Design review: a minibinder against a Bacteroidota protein-tyrosine-phosphatase

The starting design is a minibinder that lays a strand and a helix against a protein-tyrosine-phosphatase from Bacteroidota. The structures and the direction of every binding change are computed, and none has been checked by experiment.

Target sequence: MPTKIYWIQSFEKNARIGIMPRPRGGDWLEDEISHFKRQNVTLIVSLLENDEVGELDLRKEEVYCLQYGIGFLRFPIKDRDVPVNARGLIQTLLKHLEEGAKIVIHCRMGIGRSAIIAGAVLVSKGYKASAVLTQISEVRGLKVPDTQEQVSWLIGMETHPY

Starting binder: MELVFLESKIDKDGYRKLYYETSSGIIVVFQIIGKNILLYPKDPKKRFTKEELDQVQDVYDKIMKELQ

Computed backbone of the complex, before any changes:
């Protein structure tokens, strides 16, 4: 079964932002990326750390994305944690959305790290953090994110946006 | 065959972009964001050979090591 993309929000020019668990690795990975291309994904963001990439056999994710014309960015965040400095990442994602990009952000499960990064993009566009987390939880079908620290980080974005 | 380095530029947003060309003329962009790389083809319609993808992976790994 191909990995499911949980689309959160649409924008102008048919831009979209979504989250998902990591794609299946190894022999399945190219087929996963091909499937994302058929869904018109234009940019994939991986929040996995190096050891997770190795464990999950995702070392070729970037070049398979390139093969299908999908932009790829790896921005490691420790599992169950918050980013140290996400300003460049969020600004980059906002710019791509303005240009009509269909962006998918993944971590291991698509629950914690992915939710707060996708959430930060929405909060930076003026949405309230609590409303964003409720929306993402409804789309994902379970409560996001993983930890209170991640909740607090996203709430803090309201008063110190990028 | 290896990727050919073409140029380095700073874009309007202050991000360094490294441009490389494959033996078949496909342009690959490595956009530096802190210690990380946004990797994308200049023309998303172009398709790489397996050999070209291996060459991109080698350059990607080299740049990632330099950013650490």
């Amino acid at each position: 079964m191909p990995t499911k993309i949980y689309w959160i929000q649409s924008f102008e020019k048919n831009a979209r932002i979504g989250i998902m668990p990591r794609p299946r690795g190894g022999d399945w990975l190219e087929d996963e990326i091909s499937h994302f291309k058929r869904q018109n994904v234009t940019l994939i963001v991986s929040l996995l750390e190096n050891d997770e990439v190795g464990e999950l056999d995702l070392r070729k994710e970037e070049v398979y994305c390139l093969q299908y014309g999908i932009g790829f960015l790896r921005f490691p965040i420790k599992d169950r944690d918050v980013p140290v400095n996400a300003r460049g990442l969020i600004q980059t994602l906002l710019k791509h959305l303005e240009e009509g990009a269909k962006i998918v952000i993944h971590c291991r499960m698509g629950i914690g790290r992915s939710a707060i990064i996708a959430g930060a993009v929405l909060v930076s566009k003026g949405y309230k953090a609590s409303a964003v987390l409720t929306q993402i939880s409804e789309v994902r079908g379970l409560k996001v994110p993983d930890t209170q620290e991640q909740v607090s980080w996203l709430i803090g974005m309201e008063t110190h946006p990028y | 065959m290896e990727l050919v380095f073409l140029e380095s530029k700073i874009d309007k947003d202050g991000y360094r972009k490294l441009y490389y060309e494959t033996s078949s003329g496909i342009i690959v962009v490595f956009q530096i964001i802190g210690k990380n790389i946004l990797l994308y083809p200049k023309d998303p319609k172009k398709r790489f050979t397996k050999e070209e993808l291996d060459q991109v992976q080698d350059v990607y790994d080299k740049i990632m090591k330099e950013l650490q």

The binder's fourth strand runs along the target's G71 to F75, with a backbone hydrogen bond from binder L39 to target F72. Its helix covers target E62, V63, L66 and Q67, while binder D13 forms a salt bridge with target K95. All mutations are in the binder, and each design is built on the best one so far, the current lead.

1. L53S replaces a helix leucine that rests against target V63 and Q67. Predicted binding after this mutation is much weaker, and the model cannot place the binder reliably. Serine is probably too small and polar to cover this patch.

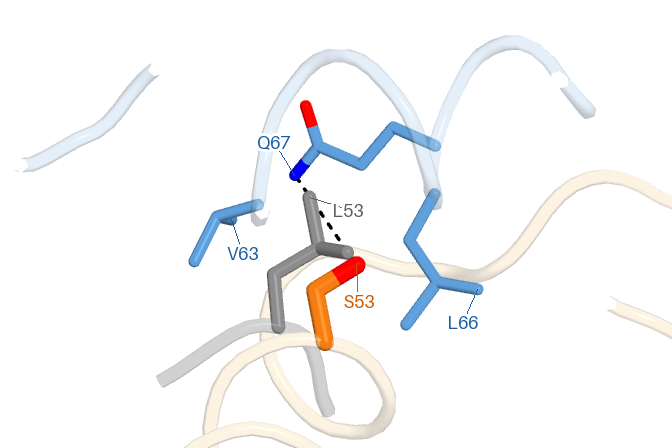
L53S near target V63, L66 and Q67, with the old side chain gray, the new one orange and target residues blue. Each close-up shows one of several predicted models, with close polar atoms joined by dashes; the discussion ignores those that don't recur across predictions.

2. Q57K changes a helix glutamine that hydrogen-bonds to target E62 and touches V63. The predicted affinity exceeds that of the current lead. Lysine keeps the packing, forms a salt bridge with target E62 and hydrogen-bonds to the backbone of R59, so complementary charge is a likely contributor. Q57K is carried forward.

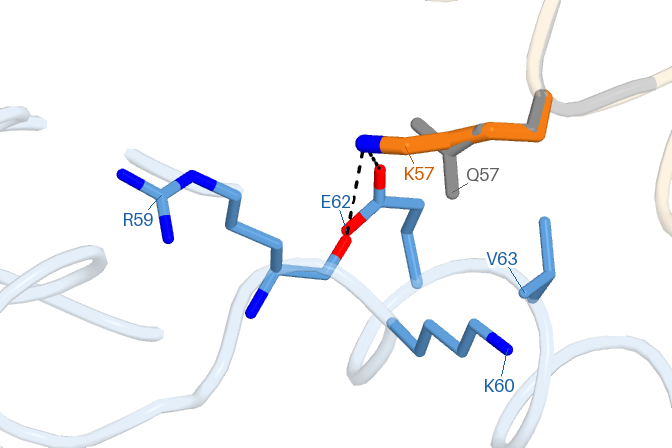
Q57K beside target R59, K60, E62 and V63.

3. Y15N, L39I, P44G and K57L alter residues that meet, respectively, the target's G88 backbone, its E62, L66 and F72, its G69, and its R59, E62 and V63. Set against the current lead, predicted affinity comes out far behind. Binder N15 and G44 lose steady contact, I39 loses the backbone bond to target F72, and L57 cannot form the salt bridge. Any of these losses could contribute.

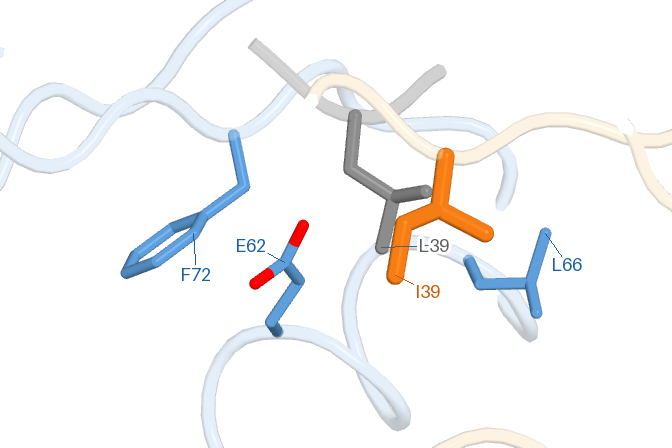
L39I beside target E62, L66 and F72.

4. K35P changes a loop residue with no steady target contact. Once it is made, the predicted interaction is roughly preserved. Proline also stays clear of the target, which may explain the tolerance, although binder Y15 loses its bond to the target's G88 backbone. The current lead stands.

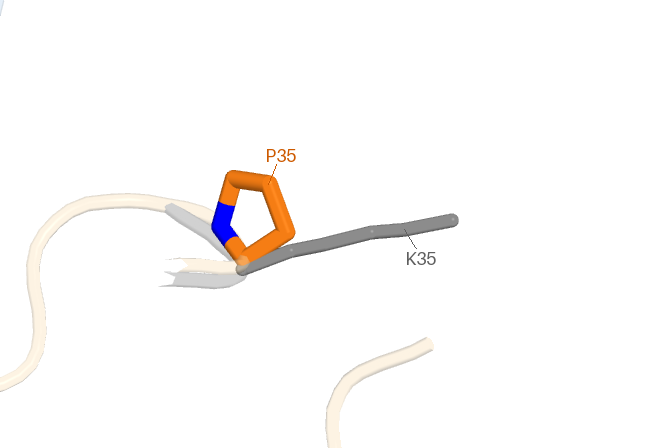
K35P, with no target residue close enough to be drawn.

5. Y40T and V56W replace a strand tyrosine that grazes target L66 and G71 and a helix valine that sits against L66. Together, they appear to disfavor binding strongly in the model. Binder W56 still meets target L66, while L38 loses target G71. Tryptophan may be too bulky here, but losing the tyrosine could also matter.

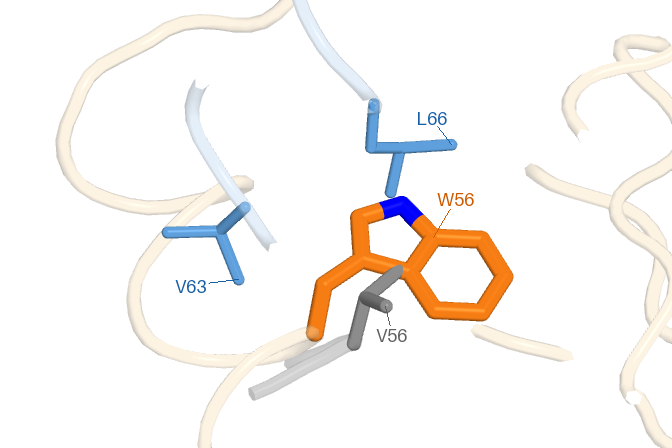
V56W beside target V63 and L66.

6. I33S, Y40K, P44A and F48V change residues that touch, in order, target L73, G88 and T92; L66 and G71 (lightly); G69; and L66. Binding after these mutations is predicted to be much weaker, with no dependable placement of the binder. Stripping hydrophobic surface from several sites at once is a plausible cause.

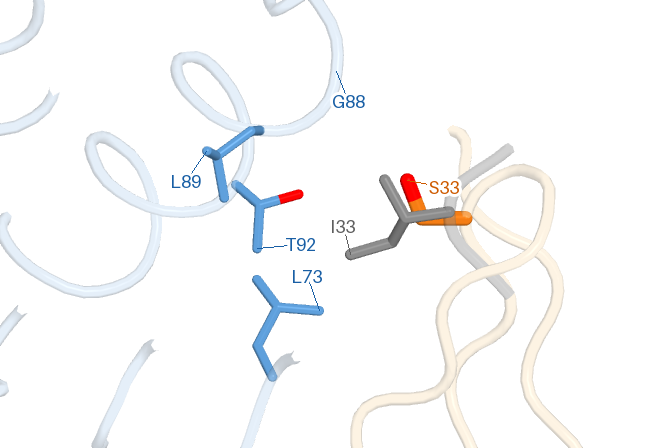
I33S near target L73, G88, L89 and T92.

7. I37V, F48Y, K57L and Y60I alter a light contact with the target's F72 to R74, the packing on its L66, and the salt bridge and packing at its E62. The predicted affinity trails that of the current lead. Binder Y48 gains a hydrogen bond involving target Q67, but the salt bridge disappears and binder L53 leaves target L66. The losses presumably outweigh the gain.

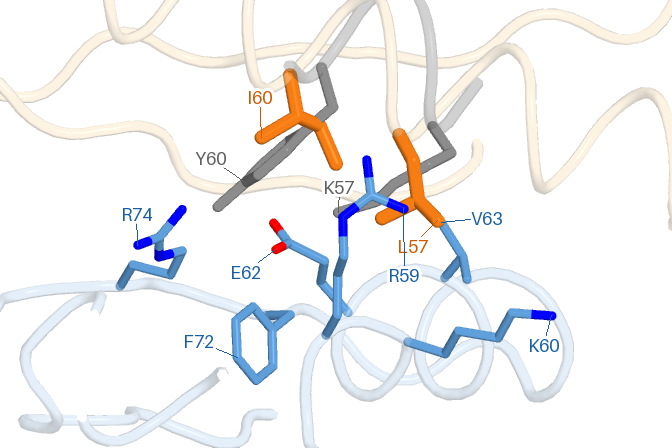
K57L and Y60I near target R59, E62, V63, F72 and R74.

8. I37Y enlarges a strand residue that only brushes target F72, L73 and R74. Against the current lead, predicted affinity comes out far behind, and no reliable complex emerges. The ring may not fit where the two strands meet, so a light contact need not mean spare room.

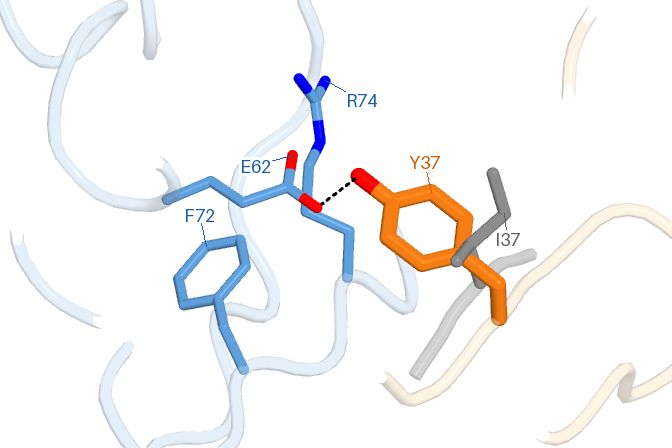
I37Y near target E62, F72 and R74.

9. N36G and K57L remove a strand asparagine lying against target F75 and the lysine paired with target E62. Once both are made, the predicted interaction is about as strong as before. Binder L57 rests on target R59 and E62, I37 gains a backbone hydrogen bond with target R74, and Y60 reaches target F72. Extended strand pairing may offset the lost salt bridge. Neither mutation is kept.

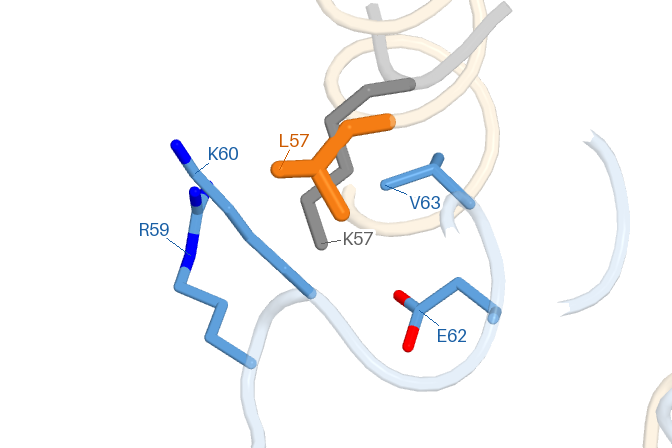
K57L beside target R59, K60, E62 and V63.

10. Y40K replaces the tyrosine that grazes target L66 and G71. Taken on its own, it appears to disfavor binding in the model. Lysine keeps those light contacts and brushes target H96, but binder L53 loses target L66. The ring may help by supporting neighboring side chains.

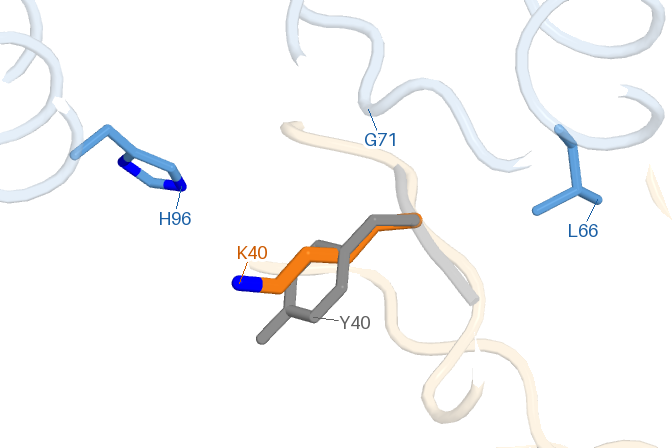
Y40K near target L66, G71 and H96.

11. V28I, I33V, Y40N and P44Q change residues that touch, in order, target L66; L73, G88 and T92; L66 and G71 (lightly); and G69. Predicted binding afterward is weaker. Binder Q44 bonds to the target's Q67 backbone, but V33 reaches only target L73 and L53 again loses target L66. Thinner packing is a possible explanation.

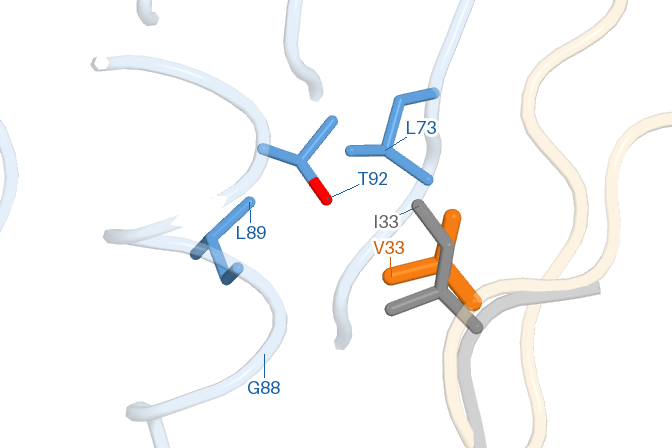
I33V beside target L73, G88, L89 and T92.

12. N36D, R47L, K57Q and Y60F alter the contact with target F75, a slight touch on its Q67 and Y68, and the salt bridge and packing at its E62. The predicted affinity trails the current lead's by a wide margin, and the binder's position is uncertain. The set makes the binder more negative and removes the salt bridge, but no single cause can be separated.

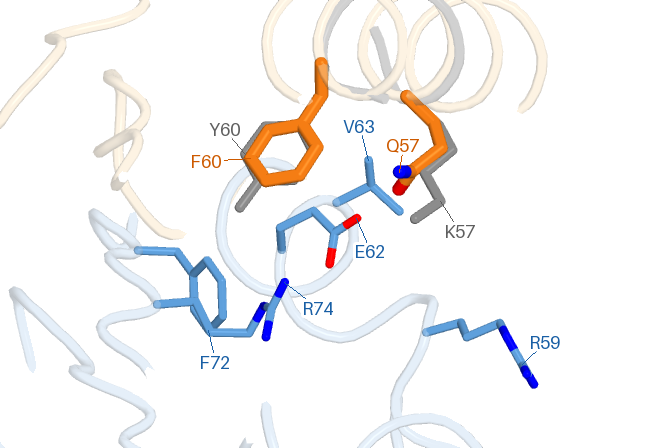
K57Q and Y60F, laid onto the earlier design's pose, near target R59, E62, V63, F72 and R74.

13. K57A trims the lysine that engages target R59, E62 and V63. Its predicted affinity, set against the current lead, comes out behind. Alanine only skims target V63, which suggests that the lysine's reach, its charge or both are useful.

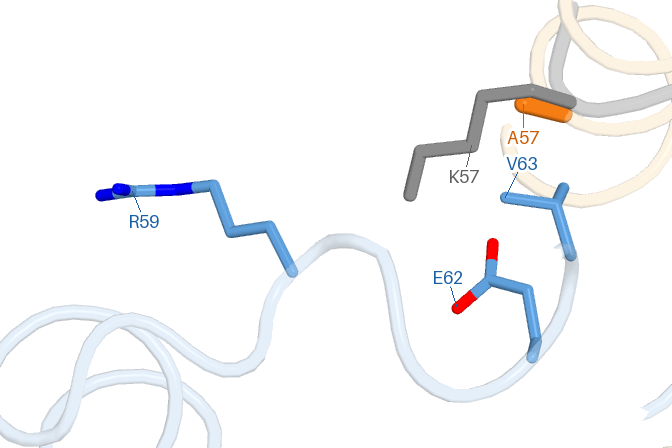
K57A near target R59, E62 and V63.

14. K12E and Y60K change a loop lysine with no steady target contact and the helix tyrosine lying against target E62. Once they are made, the predicted interaction is strengthened. Binder E12 forms a salt bridge with target K95, K60 forms one with target E62, and Y15 gains contact with target G88 and Q91. Better charge matching at either site could be responsible. Both mutations are carried forward.

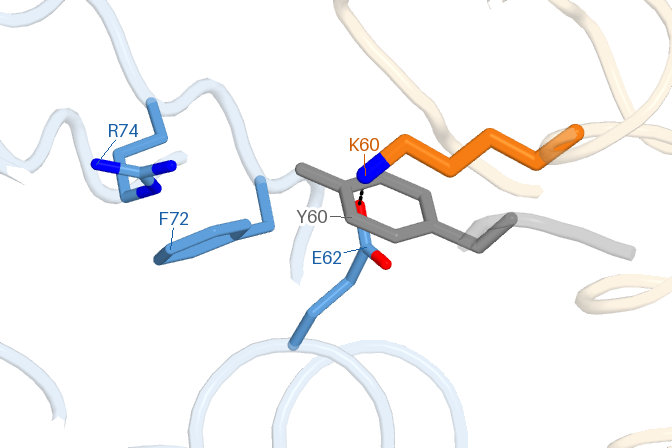
Y60K beside target E62, F72 and R74.

15. Y15R and K17L replace a strand tyrosine that touches target G88 and hydrogen-bonds to Q91, and a nearby lysine with no steady target contact. Together, they appear roughly binding-neutral in the model. Binder R15 keeps that bond and the G88 contact but approaches the like-charged target R87, while L17 stays out of contact. The retained contacts probably explain the tie, and the current lead stays.

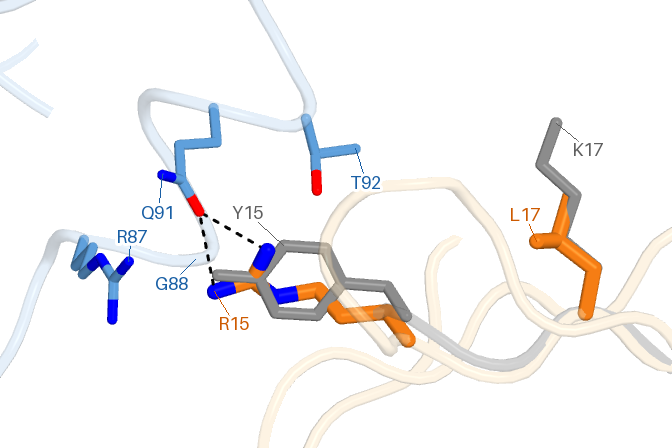
Y15R and K17L near target R87, G88, Q91 and T92.

16. K35P, N36G, K60Y and I63L change the asparagine on target F75, the lysine at position 60 paired with target E62, and the residues at 35 and 63, which lack steady contacts. Predicted binding after these mutations is stronger. Binder P35 now lies against target F75, and I37 forms the backbone bond with target R74. The restored Y60 covers target E62, F72 and R74 and bonds to the R74 backbone, while L63 remains out of contact. The I37 bond also accompanies N36G in design 9, hinting that glycine lets the strands pair further, though it is never tried alone. All four mutations are carried forward.

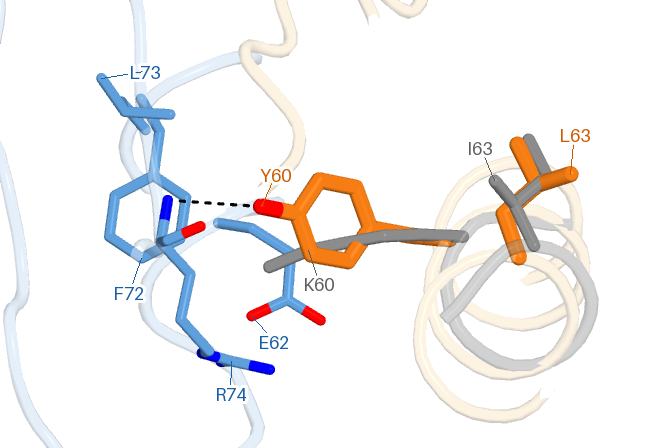
K60Y and I63L, with the old binder laid onto the new pose, near target E62, F72, L73 and R74.

17. I33V and I37D alter the isoleucine against target L73, G88 and T92 and the one whose backbone pairs with target R74. The predicted affinity falls far short of the current lead's, with no trustworthy placement. Design 11 still docks with I33V, so suspicion falls on the aspartate, whose charge would be costly to bury.

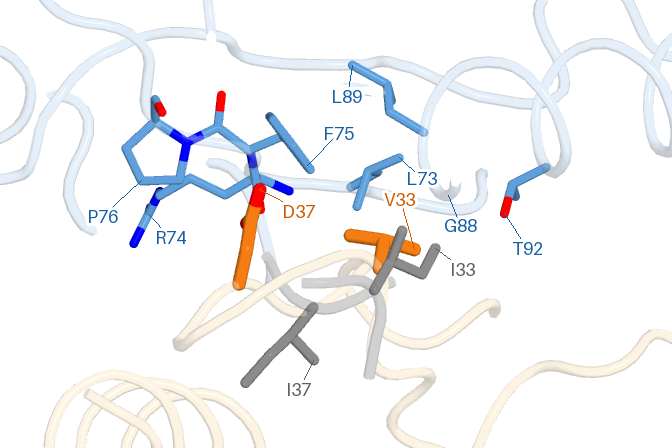
I33V and I37D, laid onto the earlier design's pose, near target L73, R74, F75, G88 and T92.

18. E12D, I33V, L38Y and K57I change residues that meet, in order, target K95 (lightly); L73, G88 and T92; F72 and L73; and R59 and E62. Against the current lead, predicted affinity comes out behind. Binder Y38 hydrogen-bonds to target H96 and V33 shifts toward target F75 and L89. The salt bridges from binder 57 to target E62 and from binder D13 to target K95 vanish, which may outweigh the new contacts.

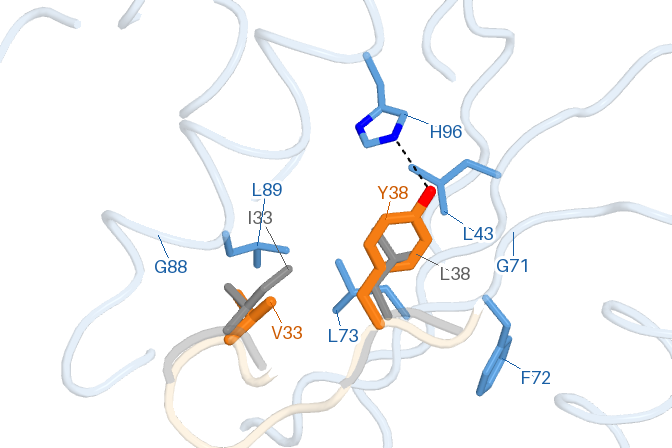
L38Y and I33V near target L43, G71, L73, G88, L89 and H96.

19. Y15R alone replaces the tyrosine that touches target G88 and bonds to Q91. Once it is made, the predicted interaction is essentially preserved. Arginine gives up the G88 contact but keeps the bond to target Q91, apparently an adequate substitute. The mutation is not kept.

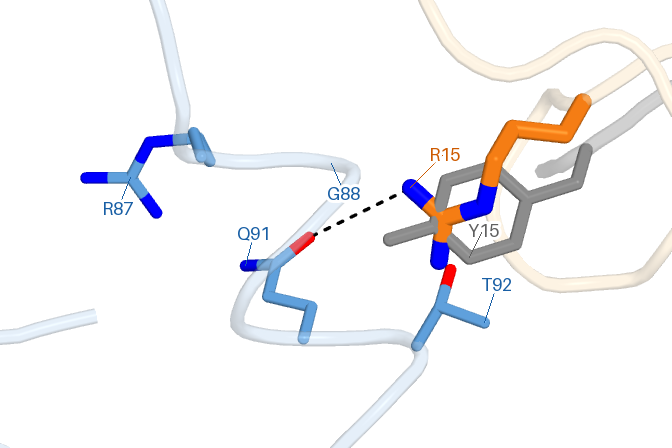
Y15R near target R87, G88, Q91 and T92.

Design 16 is the best overall, with a confidently modelled interface and far stronger predicted binding than the start. It carries K12E, K35P, N36G, Q57K and I63L, with the original tyrosine back at position 60.

Final binder: MELVFLESKIDEDGYRKLYYETSSGIIVVFQIIGPGILLYPKDPKKRFTKEELDQVKDVYDKLMKELQ

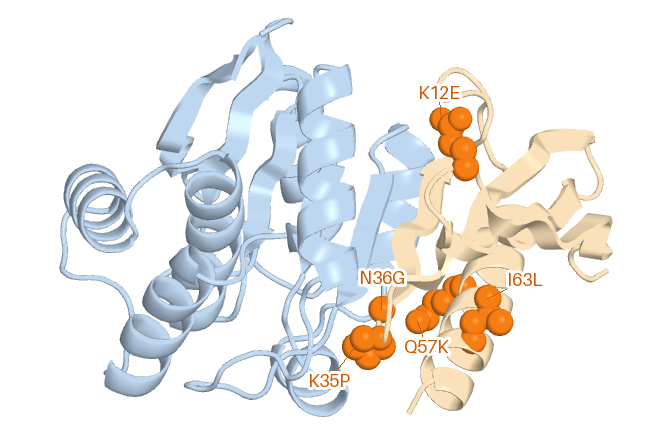
The final complex, with the target pale blue, the binder pale orange and side chains that differ from the start as orange spheres.

The predictions favor a binder that pairs its backbone with the target's exposed strand, L39 to target F72 and I37 to target R74, with hydrophobic side chains on both flanks. Binder L53, supported by F48 and V56, covers the target's V63 and L66 patch, while I33 and L38 cover target L73. Proline and glycine at binder 35 and 36 suit the approach to target F75, on evidence from grouped mutations.

Around this core, the predictions favor lysine at binder 57 facing target E62, tyrosine at 40 and 60, and acidic loop residues near target K95. Binder 15 accepts tyrosine or arginine, both able to bond to target Q91. The changes to avoid are serine at 53, tyrosine at 37, lysine at 40 and alanine at 57. Aspartate at 37, tryptophan at 56 and smaller residues at 33 also look unfavorable, though each is tried only alongside other mutations.